Engineer: The target is a Bacillus restriction system protein containing an Mrr-like N-terminal domain.

Target sequence: MTCRQKFKKGMLPPASKFRLEILTLLKERGNEGALIRELYPEIANNLNLSYEQREILVNSKAELRYHNFSRSACTTLAKKGLVRGKEEIEDKSRANRWFISKKGINYLNQIK

Starting nanobody: EVQLVESGGGLVQPGGSLRLSCAASGFYLDYHAMSWVRQAPGKGLEWVATILAGGDRTDYVDSVKGRFTISRDNAKKSLYLQMNSLRAEDTAVYYCAKNEFSGRKFDYRGQGTLVTVSS

Structure prediction before any mutation:
């Protein structure tokens, strides 16, 4: 019987850690970009999420909380101009992928 | 216009070492995976190694694993291939290439650099 866990603030790493990890993963991929679902396992592994943290659900129970955190991080990064989504990509075969921008690469180089 | 200029080839004895360089211009190198490919005399083109845009992930053809190391310096717009423990079958013209999206399509435009491994 799996114990149900309600989300509390601080149970997952802060949003800034998700943003930094996503930028790092997208920088490595360059112009290939990534679907967000390709990134979820690497985000969980690289942020050292415990088994319990990987199983936390959003309040609606429709998805995993850390998946939701990852997508929100992509949206925030796009608003900051650090990543690019489909509306900035002319090649429709690459739709639904996230890409690091030149600004995103420069940001990572500055913070080492 | 994309330009790729290979250098560092030469004549070397079996077991020797060479370091190939590639100077890249005309595109944003940081955004592209890069590869080395080679063509032995009378043979087709063979993929040798690839390095991803960020420089942390590499892959090699089995025949060169443990002997060759691909690297990049994005600030210097350069790609490198360190070749150790060279064998006669490594004799080829070596080209650097810009990887295209989806698969191992290679855009190579340089003259290449000749590596000859002979006693």
């Amino acid at each position: 019987m799996t114990c149900r866990q309600k989300f509390k603030k601080g149970m997952l790493p802060p949003a800034s850690k998700f943003r930094l990890e996503i930028l790092t993963l997208l920088k490595e991929r360059g112009n290939e970009g990534a679907l967000i679902r390709e990134l979820y396992p690497e985000i969980a592994n690289n942020l050292n999420l415990s088994y319990e943290q990987r199983e936390i659900l959003v309040n609606s129970k429709a998805e995993l909380r850390y998946h939701n955190f990852s997508r929100s991080a992509c949206t925030t990064l796009a608003k900051k101009g650090l990543v690019r989504g489909k509306e900035e990509i002319e090649d429709k075969s690459r739709a639904n992928r996230w890409f690091i921008s030149k600004k995103g690469i420069n940001y990572l180089n500055q913070i080492k | 216009e994309v330009q790729l200029v290979e250098s560092g080839g030469g004549l070397v004895q079996p077991g020797g070492s060479l370091r190939l360089s590639c100077a890249a211009s005309g595109f944003y190198l940081d955004y592209h995976a890069m590869s080395w490919v080679r063509q032995a005399p009378g043979k087709g083109l063979e993929w040798v190694a690839t390095i991803l845009a960020g420089g942390d992930r590499t892959d090699y053809v089995d025949s060169v694993k443990g002997r060759f190391t691909i690297s990049r310096d994005n600030a210097k717009k350069s790609l490198y291939l360190q070749m150790n423990s060279l064998r006669a079958e490594d004799t080829a013209v070596y080209y650097c290439a810009k990887n295209e999206f989806s698969g191992r399509k290679f855009d190579y435009r340089g003259q290449g650099t000749l590596v000859t491994v002979s006693s």

Analyst: All structures and binding effects here are model predictions, and experiments might show otherwise.

Engineer: Numbering sequentially along each chain, what does the binder edit H32Y do?

Analyst: It is predicted to be advantageous and becomes the parent. In CDR1, His32 hydrogen-bonds to target Asn31, whereas Tyr32 packs against it. Covering that loop residue with a larger ring may be worth more than the bond.

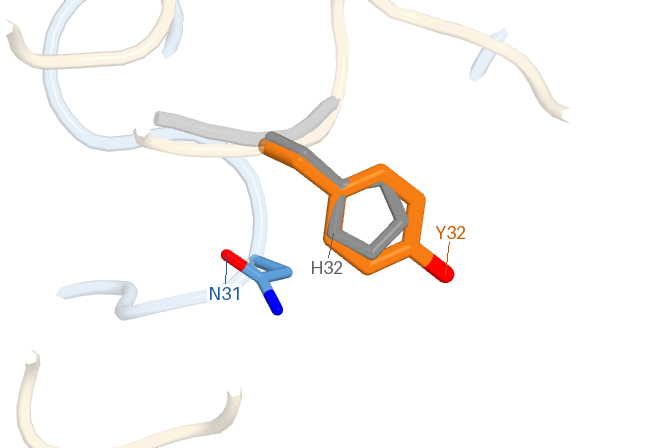
H32Y beside target Asn31, with the old side chain gray, the new orange and the target blue. Each close-up shows one of several predicted models, with close polar atoms joined by dashes; the description keeps to bonds found in a majority of the models.

Engineer: What about D56R in CDR2?

Analyst: The score is essentially level, so the parent stays. Arginine removes a negative charge near target Glu28 and keeps the packing and backbone hydrogen bond there. The contacts don't explain why that brings no gain.

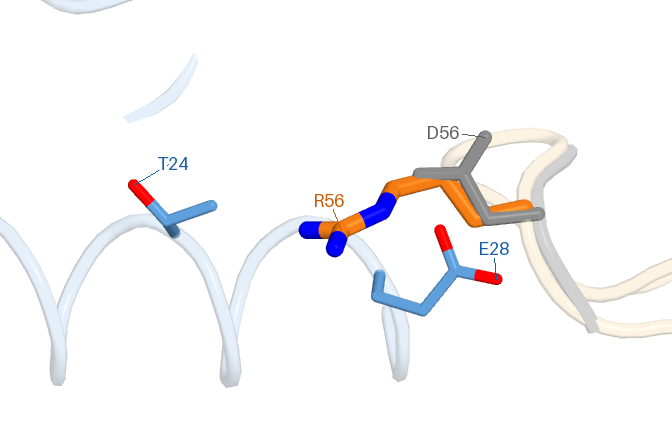
D56R with target Thr24 and Glu28.

Engineer: And G54S+F101Y+S102A?

Analyst: This mutant is far inferior by the score and cannot be placed reliably on the target. In the parent, Gly54 bonds through its backbone to target Glu28, Phe101 rests against target Glu32, Arg94 and Arg97, and Ser102 only grazes Glu32. No single edit can be blamed.

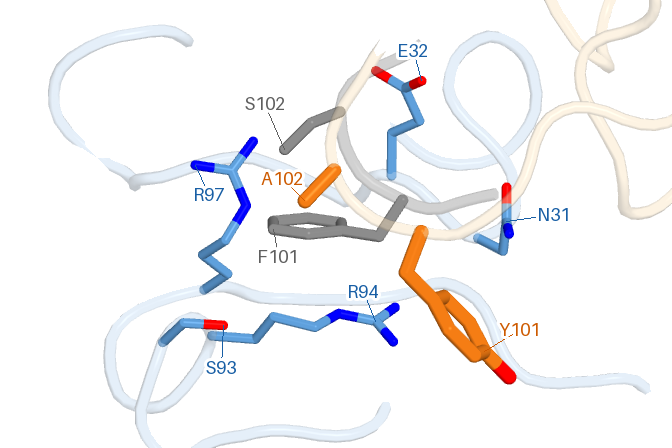
F101Y+S102A overlaid on the parent's pose, with target Glu32, Arg94 and Arg97.

Engineer: How does S102P fare in CDR3?

Analyst: It is predicted to be tolerated, without displacing the parent. Proline makes no lasting contact, but serine has only its faint touch on target Glu32 to lose.

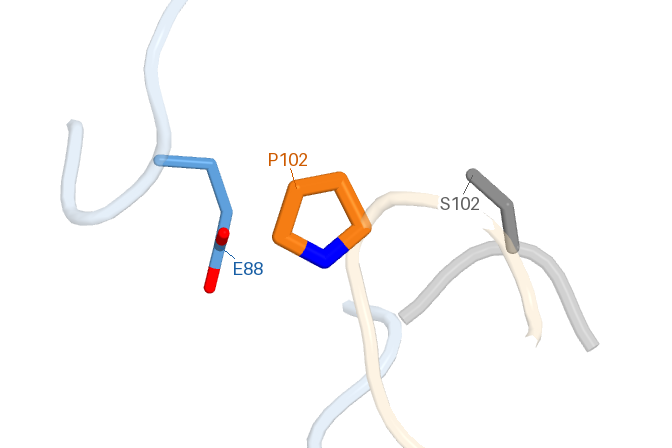
S102P near target Glu88, with the parent overlaid on the new pose.

Engineer: What happens with G54Y+G55Y?

Analyst: The pair is predicted to be severely damaging, leaving no credible binding mode. Both glycines make backbone hydrogen bonds with target Glu28. Bulky rings probably crowd this turn or distort its backbone.

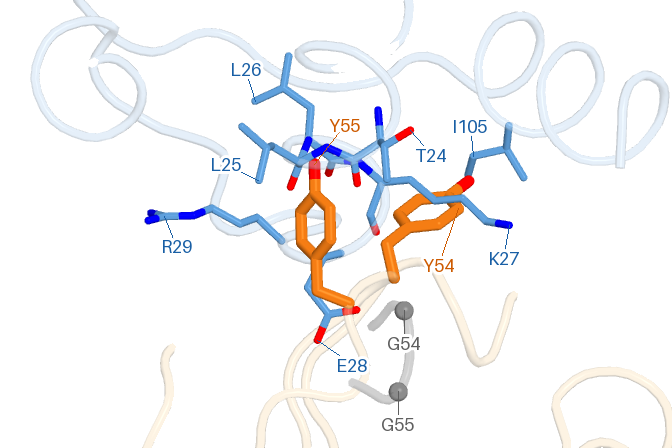
G54Y+G55Y overlaid on the parent's pose, with target Lys27, Glu28 and Arg29.

Engineer: Take Y28D+D56K+R57K.

Analyst: It scores about the same, and the parent stands. Asp28 trades tyrosine's packing on target Lys102 for a salt bridge. Lys56 keeps the contacts with target Glu28 without the repulsion. Lys57 loses its packing on Glu28 but retains the backbone hydrogen bond and the salt bridge to target Glu42, suggesting that lysine can stand in for arginine.

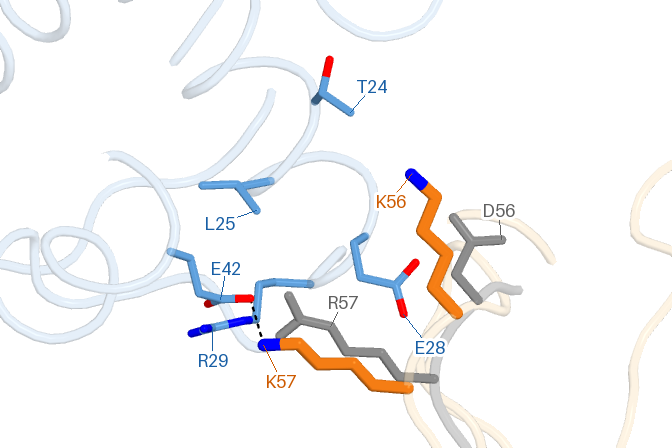
D56K+R57K with target Glu28, Arg29 and Glu42.

Engineer: What of L52F+N99L+F101T?

Analyst: By the score it is far inferior, and its placement is uncertain. The edits alter Leu52, which lies against target Glu28, and Asn99, which skims target Asn31, while removing the Phe101 ring. Either crowding or lost packing could be responsible.

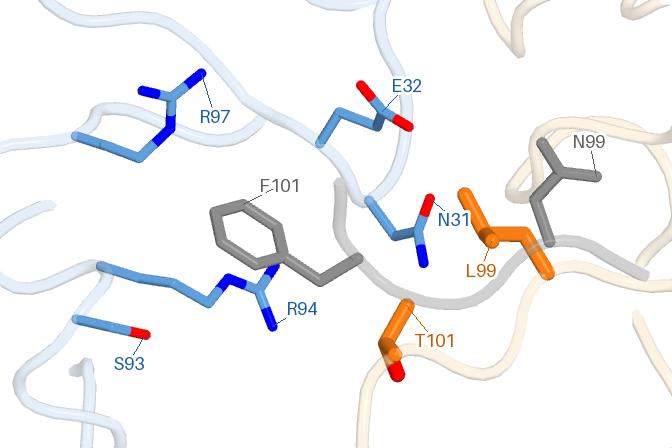
N99L+F101T overlaid on the parent's pose, with target Asn31, Glu32 and Arg94.

Engineer: And R57T?

Analyst: That edit alone is predicted to be severely damaging, with no dependable complex. Arg57 contacts target Glu28 and pairs with Glu42, despite target Arg29 nearby. Threonine presumably lacks the reach and positive charge that arginine and lysine share.

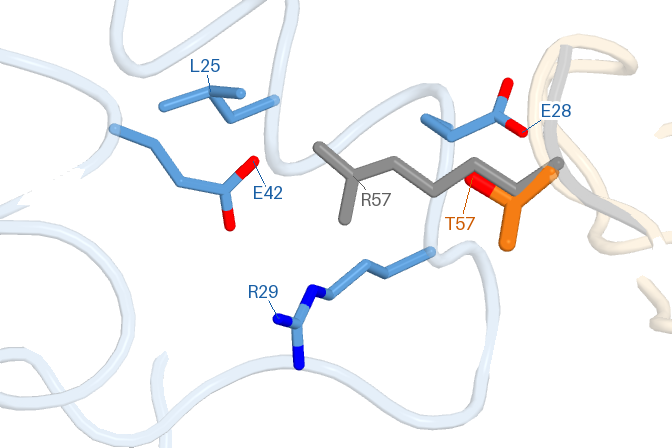
R57T overlaid on the parent's pose, with target Glu28, Arg29 and Glu42.

Engineer: How about Y32R+R57L+E100D?

Analyst: It is far inferior by the score and finds no convincing orientation. Leucine cannot form the salt bridge to target Glu42, which fits the threonine result. Losing the Tyr32 ring on target Asn31, or shortening the marginally contacting Glu100, may also contribute.

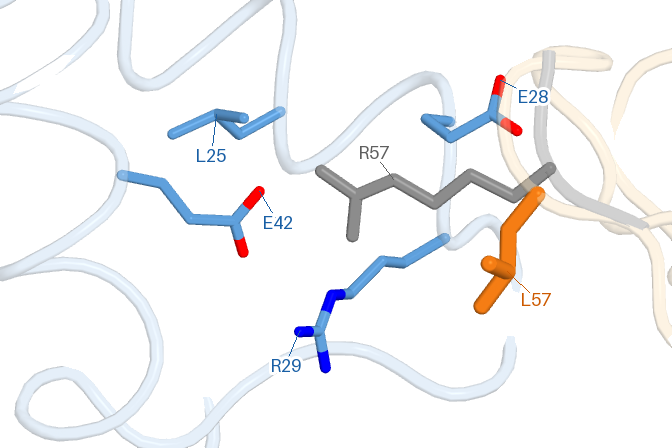
R57L overlaid on the parent's pose, with target Glu28, Arg29 and Glu42.

Engineer: What does Y28N+G54A give?

Analyst: It is predicted to be highly damaging, with the docking unresolved. The edits remove the ring lying on target Lys102 and add a methyl to the turn beside target Glu28. Every mutant so far that replaces Gly54 fares badly, suggesting a need for glycine, though none isolates it.

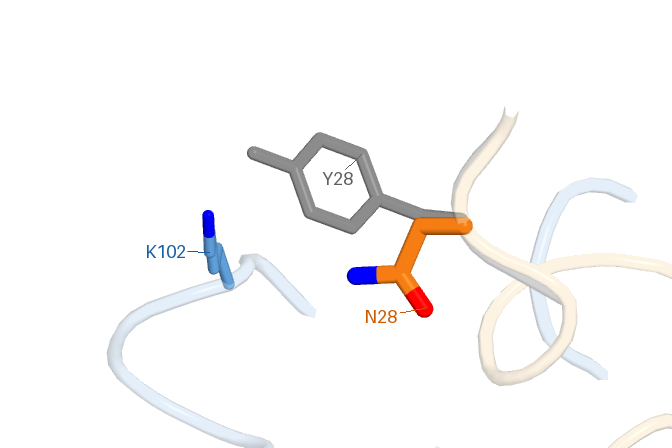
Y28N overlaid on the parent's pose, with target Lys102.

Engineer: Consider L29F+Y32W+D56R.

Analyst: This mutant is far superior by the score and becomes the parent. Trp32 keeps the packing on target Asn31 with a broader ring, and Arg56 removes the repulsion with target Glu28. Phe29, like leucine, makes no persistent target contact.

Elsewhere, binder Ala33 gains a backbone hydrogen bond to Asn31, and Leu52 now meets target Arg29 and Glu32. Gly54 loses a hydrogen bond to Glu28 but keeps their backbone pairing. Since D56R alone is neutral, the gain probably involves the CDR1 edits or the combination.

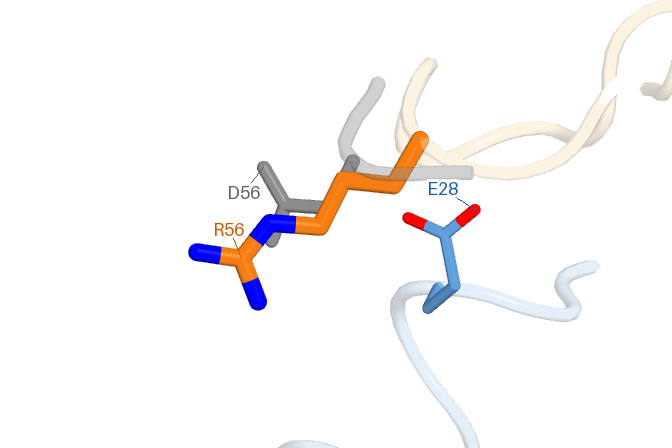
D56R with target Glu28.

Engineer: From that parent, what about L52R+G54Y?

Analyst: It is predicted to be very damaging, and no trustworthy complex emerges. Arginine would bring positive charge to where Leu52 meets target Arg29, while tyrosine again replaces the glycine paired with target Glu28. Either could disrupt CDR2.

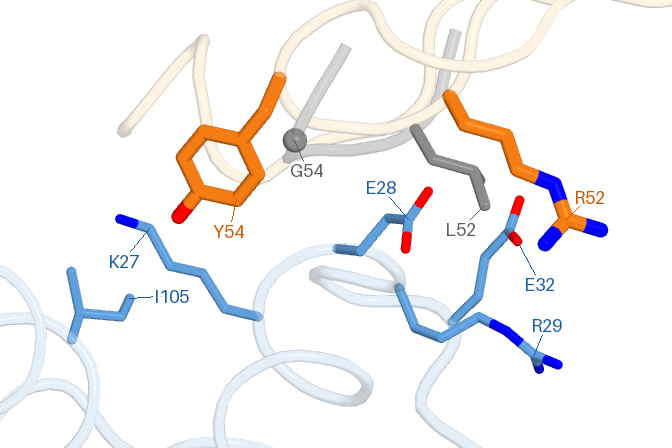
L52R+G54Y with target Glu28, Arg29 and Glu32.

Engineer: And Y31V+R56L+F101Y?

Analyst: The mutant is far inferior by the score, with no reliable placement. The parent's Tyr31 nestles against target Gly30, Asn31, Ile100 and Ile105 and hydrogen-bonds to Arg84. Valine probably cannot span that patch, although the edits at Arg56, beside target Glu28, and Phe101, beside target Asn31 and Glu32, may share the blame.

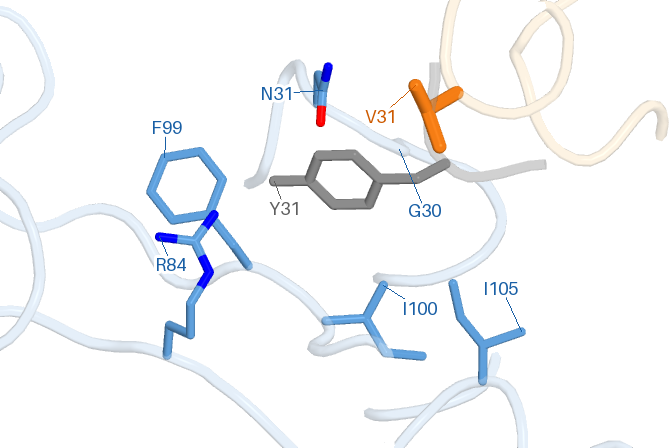
Y31V with target Asn31, Arg84, Ile100 and Ile105.

Engineer: How does Y28D+Y31L+L52H compare?

Analyst: It is predicted to be strongly damaging. Leu31 keeps the backbone pairing with target Asn31 and packs on Asn31, Lys102 and Ile105, but loses Gly30, Ile100 and Arg84. Asp28 holds no stable contact, and His52 lies on target Glu28 instead of Arg29 and Glu32. Binder Ala33 and Asn99 lose their backbone hydrogen bonds to Asn31. A new salt bridge from binder Asp30 to Lys102 apparently cannot compensate.

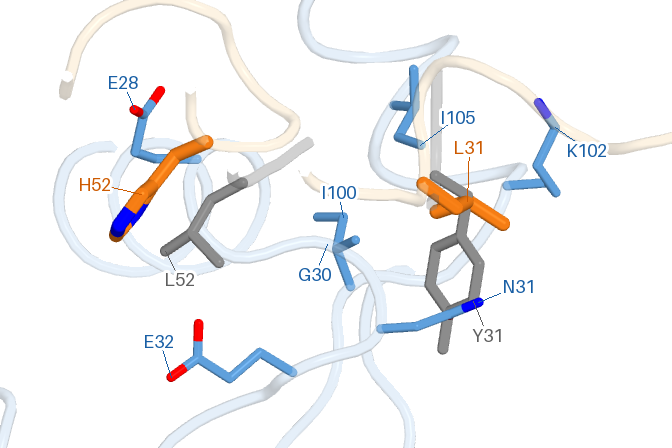
Y31L+L52H with target Glu28, Asn31, Lys102 and Ile105.

Engineer: What about Y31T alone?

Analyst: It is far inferior by the score and has no well-defined pose. This isolates Tyr31 as important, probably because its long ring reaches both target isoleucines, which threonine is too short to do.

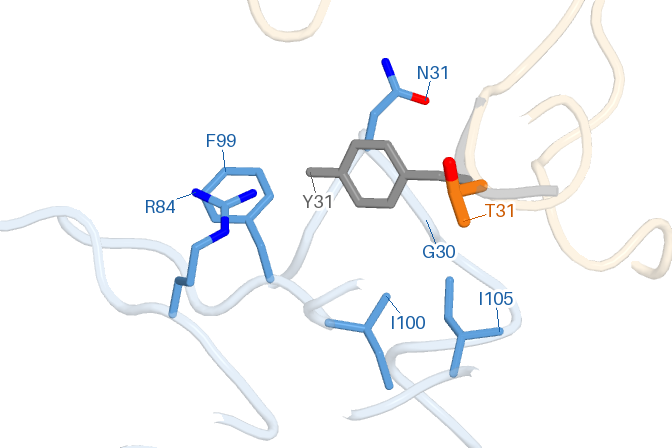
Y31T overlaid on the parent's pose, with target Asn31, Arg84, Ile100 and Ile105.

Engineer: And Y28W?

Analyst: The edit is predicted to be damaging. Tryptophan lies on target Lys102 and Ile105 as tyrosine does, while binder Leu52 loses touch with target Glu32. These contacts don't clearly explain the decline.

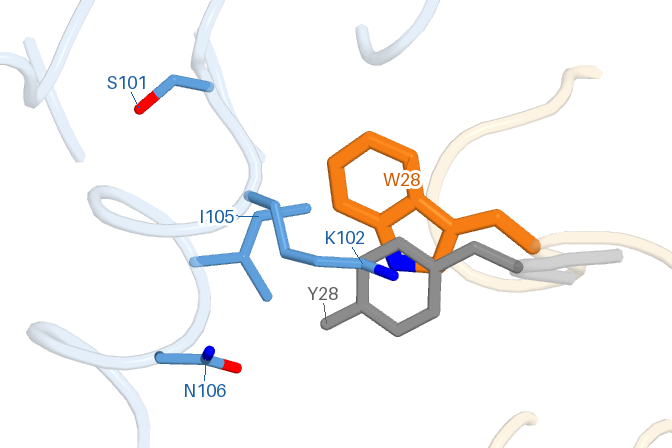
Y28W with target Lys102, Ile105 and Asn106.

Engineer: What follows from G55A+R56G?

Analyst: The result is far inferior by the score. Gly55's light touch and Arg56's packing and backbone hydrogen bond on target Glu28 disappear, and neighbouring Arg57 also lets go of Glu28. Moving the glycine along by a position may reshape the turn.

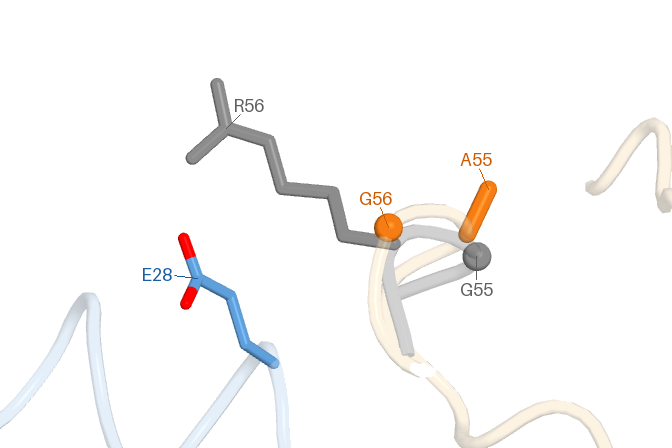
G55A+R56G with target Glu28.

Engineer: How about A33V+S102P?

Analyst: Together they are predicted to be advantageous, giving a new parent. Val33 keeps the backbone hydrogen bond to target Asn31, Pro102 brushes target Arg94, and Leu52 loses its contact with target Glu32. S102P is neutral in an earlier parent, which points toward valine without proving it. The contacts offer no clear cause.

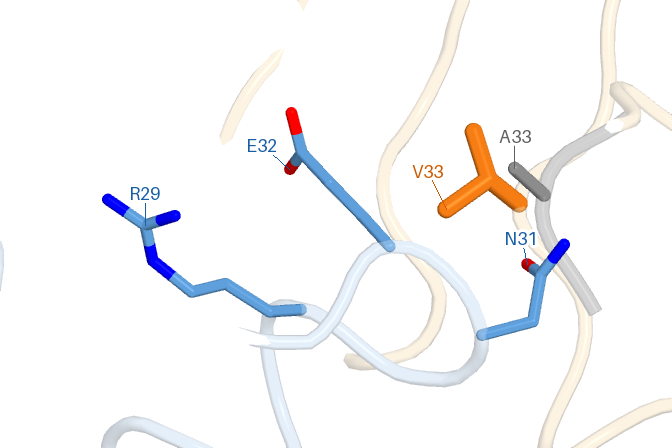
A33V with target Arg29, Asn31 and Glu32.

Engineer: And Y28D+W32Y+F101Y?

Analyst: That mutant is inferior by the score. Asp28 only grazes target Lys102, giving up tyrosine's packing on Lys102 and Ile105 and its hydrogen bond to Asn106. Tyr32 offers target Asn31 a smaller ring. Tyr101 keeps target Glu32 but exchanges Asn31 for Arg94 and Arg97. Any of these could account for the drop.

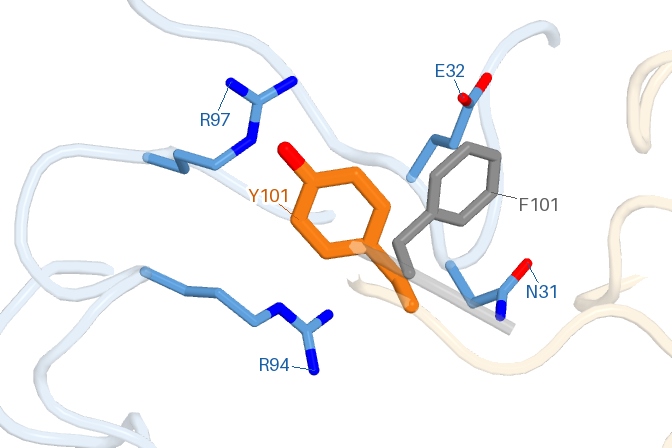
F101Y with target Asn31, Glu32, Arg94 and Arg97.

Engineer: Which design is best overall?

Analyst: The one carrying L29F+H32W+A33V+D56R+S102P. It is far superior to the start by the score, and its interface is predicted with confidence.

Its sequence: EVQLVESGGGLVQPGGSLRLSCAASGFYFDYWVMSWVRQAPGKGLEWVATILAGGRRTDYVDSVKGRFTISRDNAKKSLYLQMNSLRAEDTAVYYCAKNEFPGRKFDYRGQGTLVTVSS

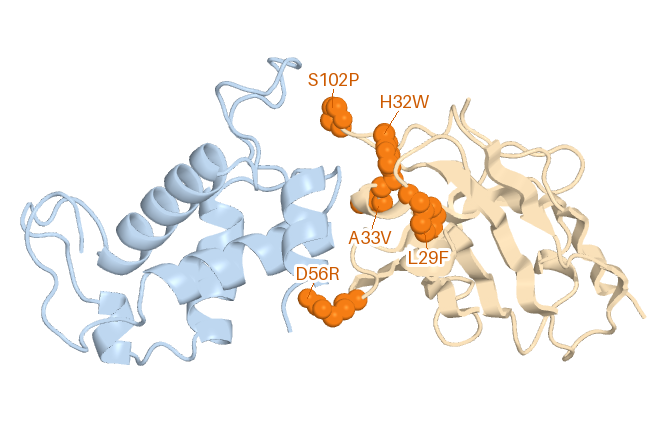
The final complex, with the target pale blue, the binder pale orange and side chains differing from the start as orange spheres.

Engineer: What does this target want from a binder?

Analyst: The predictions favor aromatic packing and backbone hydrogen bonds around target Asn31. Binder Tyr31 is central, supported by Trp32 and Phe101, with the bonds from Val33 and Asn99 alongside. Binder Tyr28 suits the target helix bearing Lys102 and Ile105 better than tryptophan does.

Around target Glu28, they favor a compact CDR2 turn that keeps Leu52, Ala53, Gly54 and Gly55, accepts a positive side chain at 56, and has a long positive one at 57 to reach target Glu42. They argue against small or aliphatic residues at binder position 31 and uncharged ones at 57. Replacing Leu52, Phe101 or the turn's glycines also looks unfavorable, though that evidence comes only from combined edits.